# Nanobody edits against a YdhG-like domain-containing protein

The target is a YdhG-like domain-containing protein from Actinomycetes. The site centres on a helix and the loop after it, flanked by a strand and the N-terminal region.

Target sequence: MATVDEFLDSLSPREHRAKLEEILNWVARTWPEMELVVKWNQPMFLHHGTFIIGFSAFPKNIAVAPEPALIDRMRGDIEASGYTTTQRLFRIGWTDPIDYSLLTRIIETQISEKATVTTLWRP

Starting nanobody: EVQLVESGGGLVQPGRSLTLSCAASGFTVSSYETGWYRQAPGKQRELVAAIYGSSTEYADSVKGRFTISRDNAKNSIYLQMNSLRPEDTALYYCARITISGNRARFVWGQGTQVTVSS

Predicted starting complex, target first:
Amino acid sequence: MATVDEFLDSLSPREHRAKLEEILNWVARTWPEMELVVKWNQPMFLHHGTFIIGFSAFPKNIAVAPEPALIDRMRGDIEASGYTTTQRLFRIGWTDPIDYSLLTRIIETQISEKATVTTLWRP
Amino acid sequence: EVQLVESGGGLVQPGRSLTLSCAASGFTVSSYETGWYRQAPGKQRELVAAIYGSSTEYADSVKGRFTISRDNAKNSIYLQMNSLRPEDTALYYCARITISGNRARFVWGQGTQVTVSS
């Protein structure tokens, strides 16, 4: 299994490593009971075994994956923060500011909606 | 042994204020990130406020109402809670926070209960 450090060390340039590390550390500090793992070459946070949010790195952006159902409901809010969306993810450019209020709303919504989910994904 | 002991919780009416205190031993509060977390019934523990050096951070739900502070001489941190609301009802924990290897590690106090109710 790749560790979070091994994943971060694979990033180039080092500014990309630092930006993604900032986000991962912020999530870990803010919600102490979530578990950070690396699966499918992507850091992801779990809560009681269920997926909450994942982060991955592309040449031009961080990709944030909070599940398609959340993207559908929050697309307007996500795009109002300046981020582009797909069905499955949204993009934070490497030079874009990180909207921590948006991330808080996304993560809290996922935790609340999945409070009784014990499987990795939404049923 | 690192210890954190919270005090100052209680039952208060909406709109009133409380000050929580956390006495630390076994480490120097000025050398570590410390903060307050809370856990409401049926919910997970969440960050309320943190302090490290001259920097502070607050949850969106408490900004403008709560203030974290540190007294280095007393090796203590405080949470001033103003304009309390029923949704602030929770068990409040003081914590030392350390980030190592991209994992957050915590030393917790036992918690102090805050109940906001008519």

All structures and outcomes here are computed, and none has been checked by experiment. Numbering runs sequentially along each chain, not by an antibody scheme. Each round edits the template, meaning the best binder so far, and is compared with it.

## Round 1

Problem: Binder Glu57, in CDR2, forms a salt bridge with target Arg29. Is the Glu57Gln variant predicted to bind less or more avidly?

Solution: Far more avidly, and it becomes the template. Gln57 hydrogen-bonds to target Arg29 and Thr30 and rests against Trp26, while binder Tyr52 and Ile97 also engage Arg29. An amide both donates and accepts hydrogen bonds, which probably suits this patch.

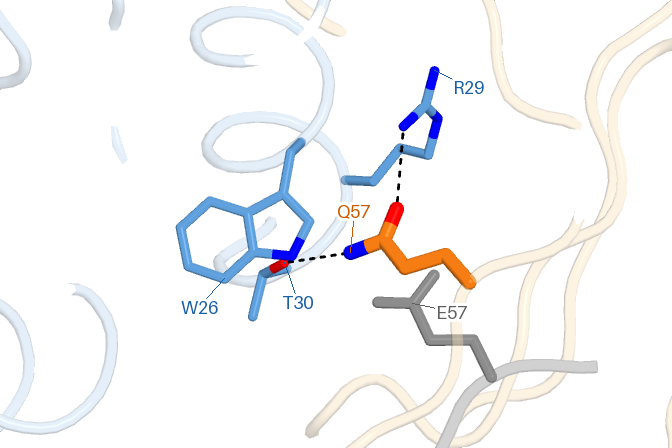
Glu57Gln, with the old side chain gray, the new one orange, and target Trp26, Arg29 and Thr30 blue. The close-ups each come from a single predicted structure, whose polar contacts are dashed; a bond that most other predictions lack is treated as absent in the text.

## Round 2

Problem: Binder Tyr52, in CDR2, packs against and hydrogen-bonds to target Arg29, and CDR3's Ala104 touches target Ala28. Does Tyr52Gln/Ala104Thr hurt binding?

Solution: Yes, predicted binding suffers. Thr104 still touches Ala28, but Gln52 finds no lasting partner. Losing the ring beside the arginine may be responsible, though the edits are not tested separately.

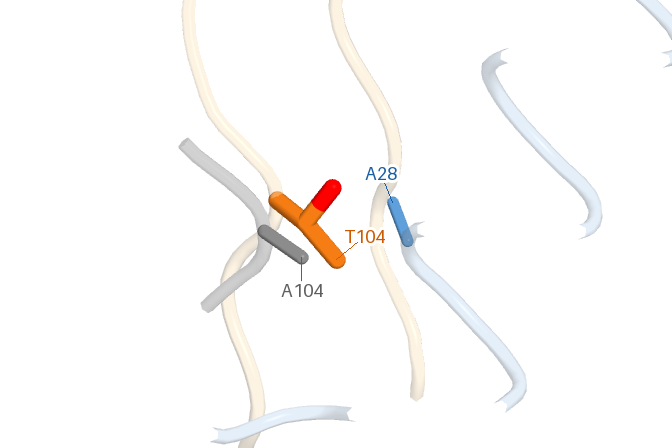
Ala104Thr beside target Ala28.

## Round 3

Problem: In CDR3, Asn102 grazes the target's N-terminus and Leu36, and Ala104 meets target Ala28. What happens with Asn102Trp/Ala104Tyr?

Solution: Predicted binding drops sharply. The variant cannot be placed reliably, so its contacts are unknown. Two large rings may overcrowd the loop.

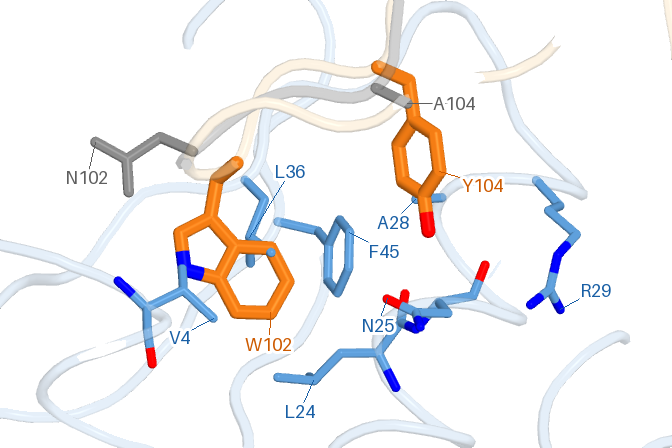
Asn102Trp/Ala104Tyr laid onto the template's pose, near target Val4, Asn25, Ala28 and Leu36.

## Round 4

Problem: CDR3's Ile99 lies against target Asn25, and its Phe106 against target Pro32. Does Ile99Asn/Phe106Val make a better or worse binder?

Solution: A far worse one, by prediction, with no dependable binding geometry. Both edits remove nonpolar surface, which plausibly undermines CDR3 packing, but neither can be blamed alone.

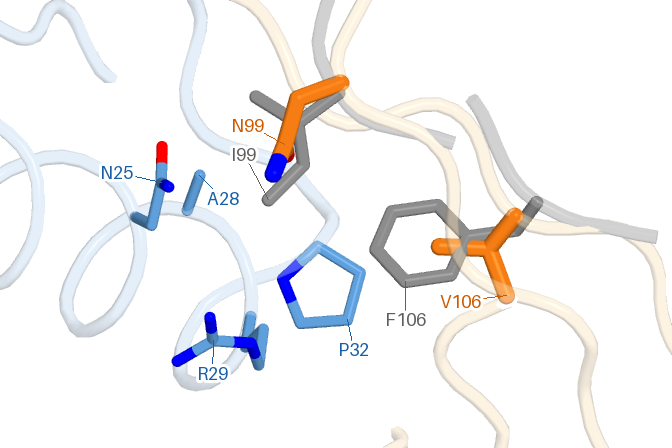
Ile99Asn/Phe106Val laid onto the template's pose, near target Asn25, Ala28, Arg29 and Pro32.

## Round 5

Problem: Binder Gly101, in CDR3, only brushes target Val4 and Asp5. Is Gly101Ile expected to bind less or more avidly?

Solution: Far less avidly. Ile101 presses on Asp5, while binder Tyr52 loses target Arg29 and binder Gln57 loses target Trp26. A hydrocarbon group is a poor partner for aspartate and may displace the binder.

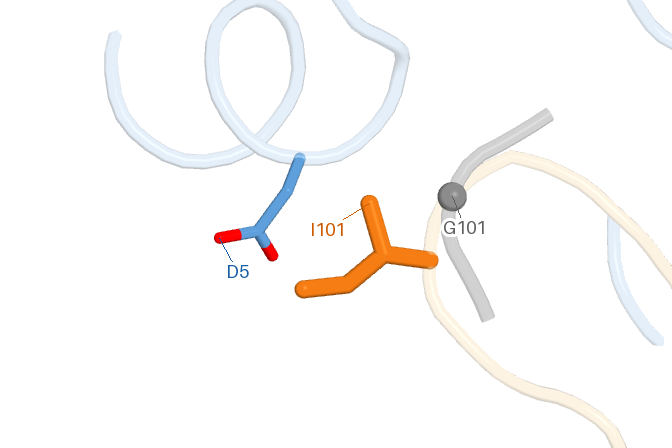
Gly101Ile beside target Asp5.

## Round 6

Problem: Gly101Val puts a smaller branched group at the same spot, by target Val4 and Asp5. Does it harm binding?

Solution: Yes, modelled binding suffers badly. Val101 also meets Asp5, and the same CDR2 contacts vanish, suggesting the same mismatch.

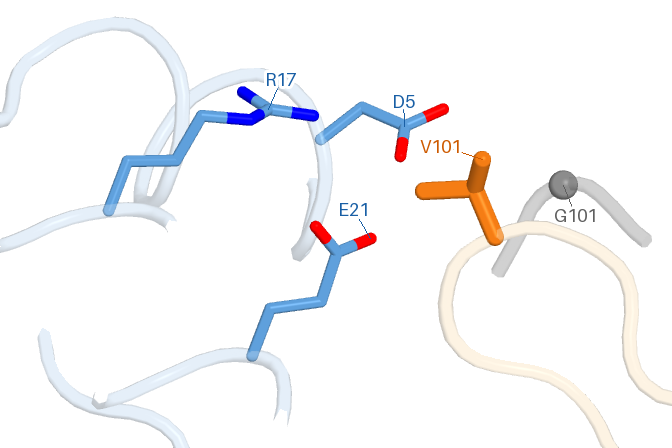
Gly101Val, with the old binder laid onto the new pose, near target Asp5, Arg17 and Glu21.

## Round 7

Problem: CDR3's Arg103 forms a salt bridge with target Glu35. What does Arg103His do to binding?

Solution: Predicted binding stays about level, and the template keeps arginine. His103 makes no persistent contact, while binder Tyr52 gains a hydrogen bond to target Glu22. The bridge seems dispensable, or its loss is offset.

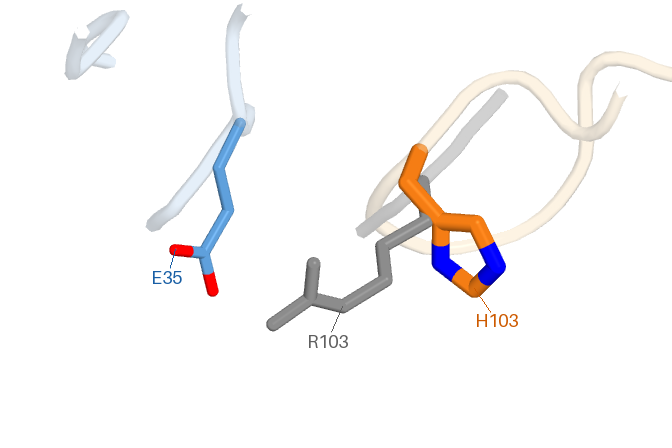
Arg103His beside target Glu35.

## Round 8

Problem: CDR3's Ile97 leans on target Arg29. Does Ile97Leu give a better or worse binder?

Solution: A better predicted binder, and the new template. Leu97 reaches both Ala28 and Arg29 of the target, so branching farther from the backbone probably fits the helix better. Binder Gln44 gains a hydrogen bond to target His48, although binder Tyr37 and Tyr52 lose theirs to Arg29.

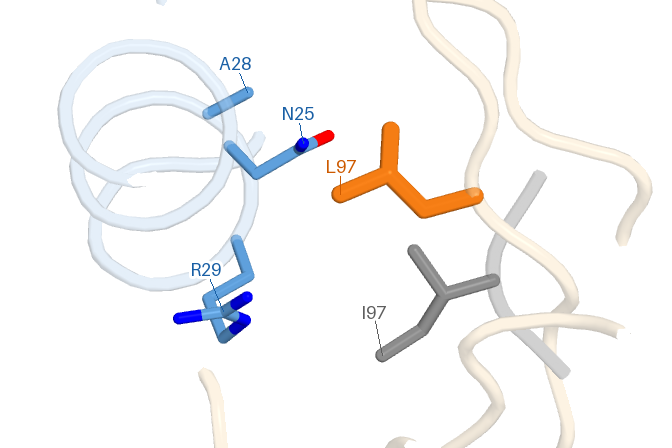
Ile97Leu beside target Asn25, Ala28 and Arg29.

## Round 9

Problem: The backbone of binder Gly101 now hydrogen-bonds to target Val4 and Asp5. Is Gly101Tyr computed to bind less or more avidly?

Solution: Less avidly. Tyr101 keeps both bonds and other contacts appear elsewhere, so the contacts do not explain the decline.

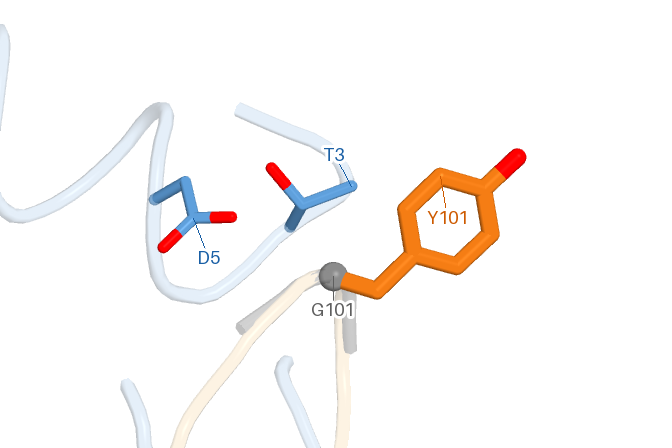
Gly101Tyr beside target Thr3 and Asp5.

## Round 10

Problem: Gly101Thr replaces that same glycine, bonded to target Val4 and Asp5. Does it hurt binding?

Solution: No, the prediction is essentially neutral, and glycine stays. Thr101 keeps only the Val4 bond. Its small polar side chain may be easier to accommodate than the others, though isoleucine and valine were tried on an earlier template.

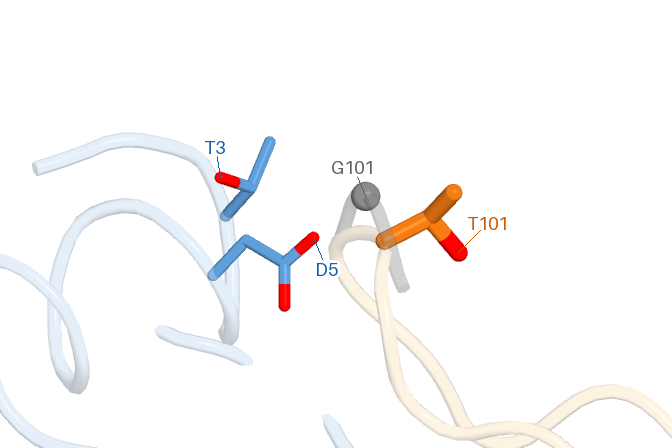
Gly101Thr beside target Thr3 and Asp5.

## Round 11

Problem: Binder Phe106 sits against target Pro32. What happens on introducing Phe106Met?

Solution: Computed binding decreases steeply. Met106 still touches Pro32, but binder Ile99 loses target Leu24 and binder Gln44 loses its bond to target His48. A flexible chain probably cannot replace a flat aromatic face against proline.

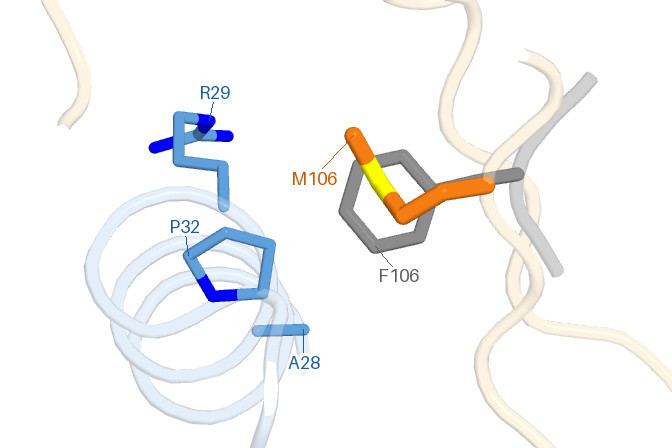
Phe106Met beside target Ala28, Arg29 and Pro32.

## Round 12

Problem: Binder Glu33, in CDR1, packs and forms a salt bridge with target Arg29, while binder Phe106 contacts target Pro32. Is Glu33Asn/Phe106Trp a better or worse binder?

Solution: It is predicted to be better, and both edits enter the template. Asn33 hydrogen-bonds to target Asn25 and Arg29, Trp106 rests on Pro32, and binder Tyr37 regains its bond to the Arg29 backbone. The broader ring, the added bonds or both could account for the gain.

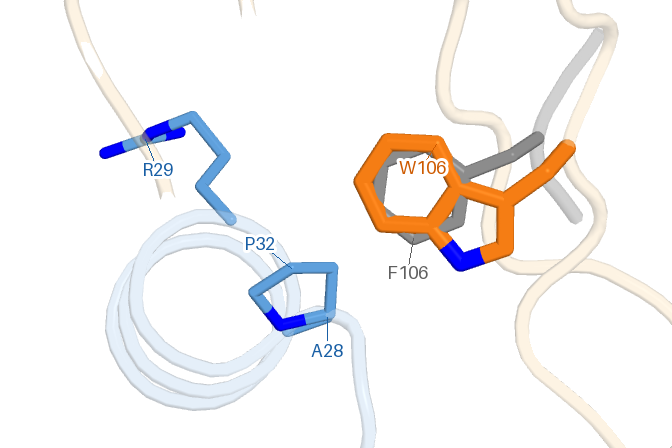
Phe106Trp beside target Ala28, Arg29 and Pro32.

## Round 13

Problem: Binder Gln57 hydrogen-bonds to target Arg29 and Thr30. Does Gln57Asp impair binding?

Solution: Yes, predicted binding suffers greatly. Asp57 forms a salt bridge with Arg29 but misses Thr30, and binder Asn33 loses its Arg29 bond. Charge pairing apparently cannot make up for that network.

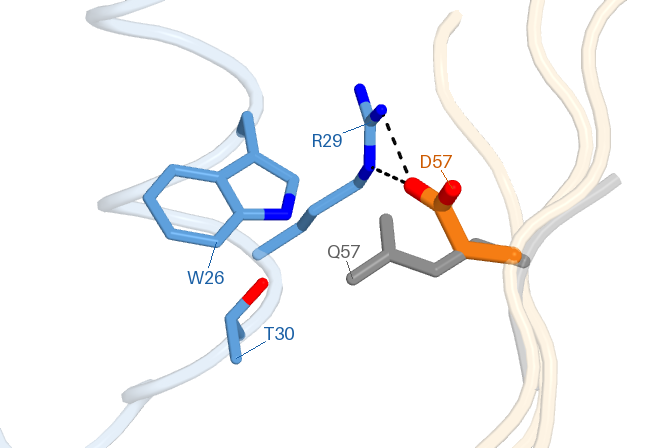
Gln57Asp beside target Trp26, Arg29 and Thr30.

## Round 14

Problem: Gln57Asn shortens the binder side chain that links target Arg29 and Thr30. What happens to binding?

Solution: Modelled binding decreases. Asn57 packs against and hydrogen-bonds to Arg29, but the Thr30 bond disappears, as does binder Asn33's bond to Arg29. Reach seems to matter as well as the amide.

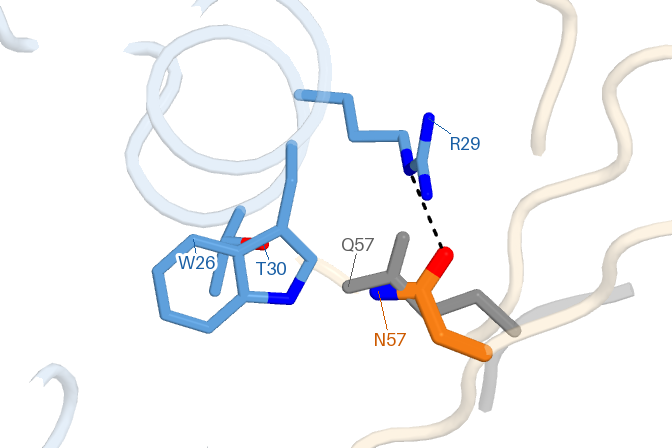
Gln57Asn beside target Trp26, Arg29 and Thr30.

## Round 15

Problem: Binder Gln57 bonds to target Arg29 and Thr30, while binder Asn102 skims the target's N-terminus and strand. Does Gln57Asp/Asn102Ser yield a better or worse binder?

Solution: A far worse predicted binder. Asp57 again pairs with Arg29 alone, and Ser102 remains peripheral. Since Gln57Asp is very damaging by itself, it is the likely cause.

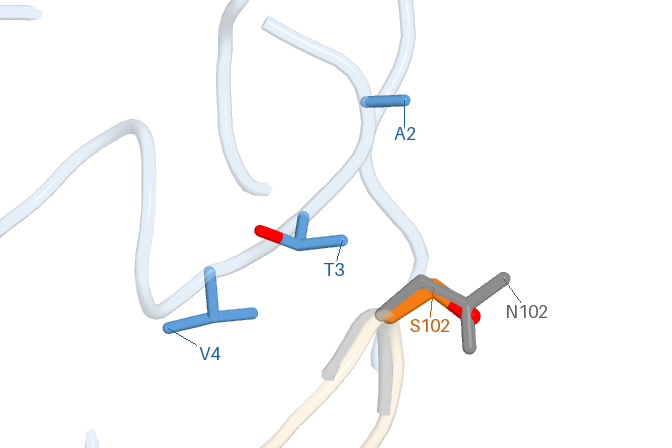
Asn102Ser beside target Ala2, Thr3 and Val4.

## Round 16

Problem: Binder Asn33 hydrogen-bonds to target Asn25 and Arg29. Is Asn33Asp expected to bind less or more avidly?

Solution: About equally avidly, so asparagine stays. Asp33 packs and forms a salt bridge with Arg29, perhaps balancing the lost hydrogen bonds, including binder Tyr37's to the Arg29 backbone.

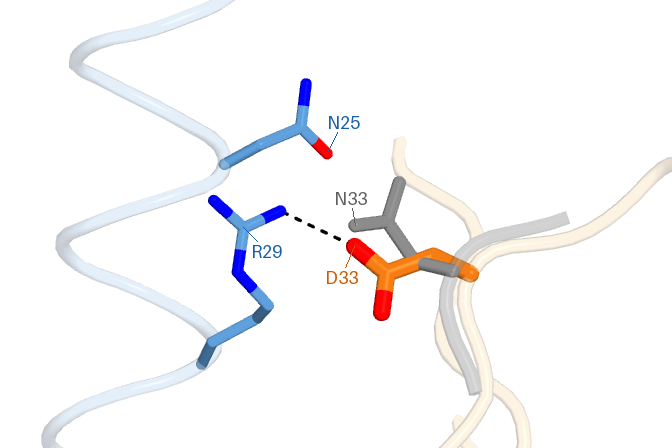
Asn33Asp beside target Asn25 and Arg29.

## The best design and what the target wants

The round 12 design, carrying Glu33Asn/Glu57Gln/Ile97Leu/Phe106Trp, ranks highest. It is predicted to bind far better than the start, with a confidently modelled interface.

Final nanobody: EVQLVESGGGLVQPGRSLTLSCAASGFTVSSYNTGWYRQAPGKQRELVAAIYGSSTQYADSVKGRFTISRDNAKNSIYLQMNSLRPEDTALYYCARLTISGNRARWVWGQGTQVTVSS

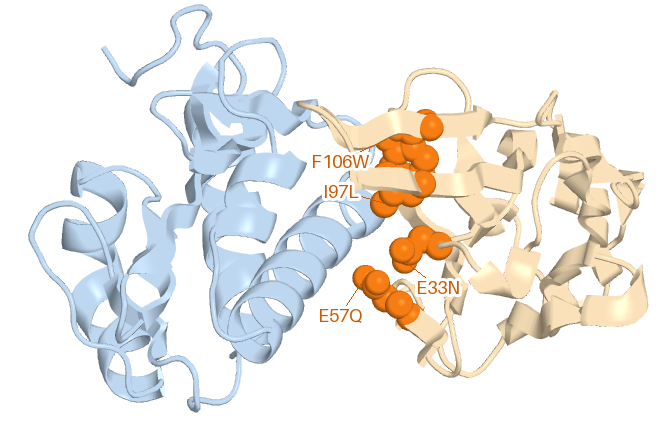
The final complex, with the target pale blue, the binder pale orange and side chains that differ from the start as orange spheres.

The predictions favor a binder that surrounds target Arg29 with hydrogen bonds and packing. On the binder, that means glutamine at 57, long enough to reach target Thr30 too, leucine at 97, probably tyrosine at 52, and asparagine or aspartate at 33.

Target Pro32 appears to want aromatic partners, supplied by binder Trp106 with framework Tyr37 and Trp108. Binder Ile99 offers a nonpolar side chain to target Val4, Leu24 and Leu36, and binder position 101 bonds through its backbone, with glycine or threonine preferred.

The predictions disfavor acidic or shorter side chains at binder position 57, hydrophobic or bulky ones at 101, loss of the ring at 106, and large aromatics at 102 and 104 together.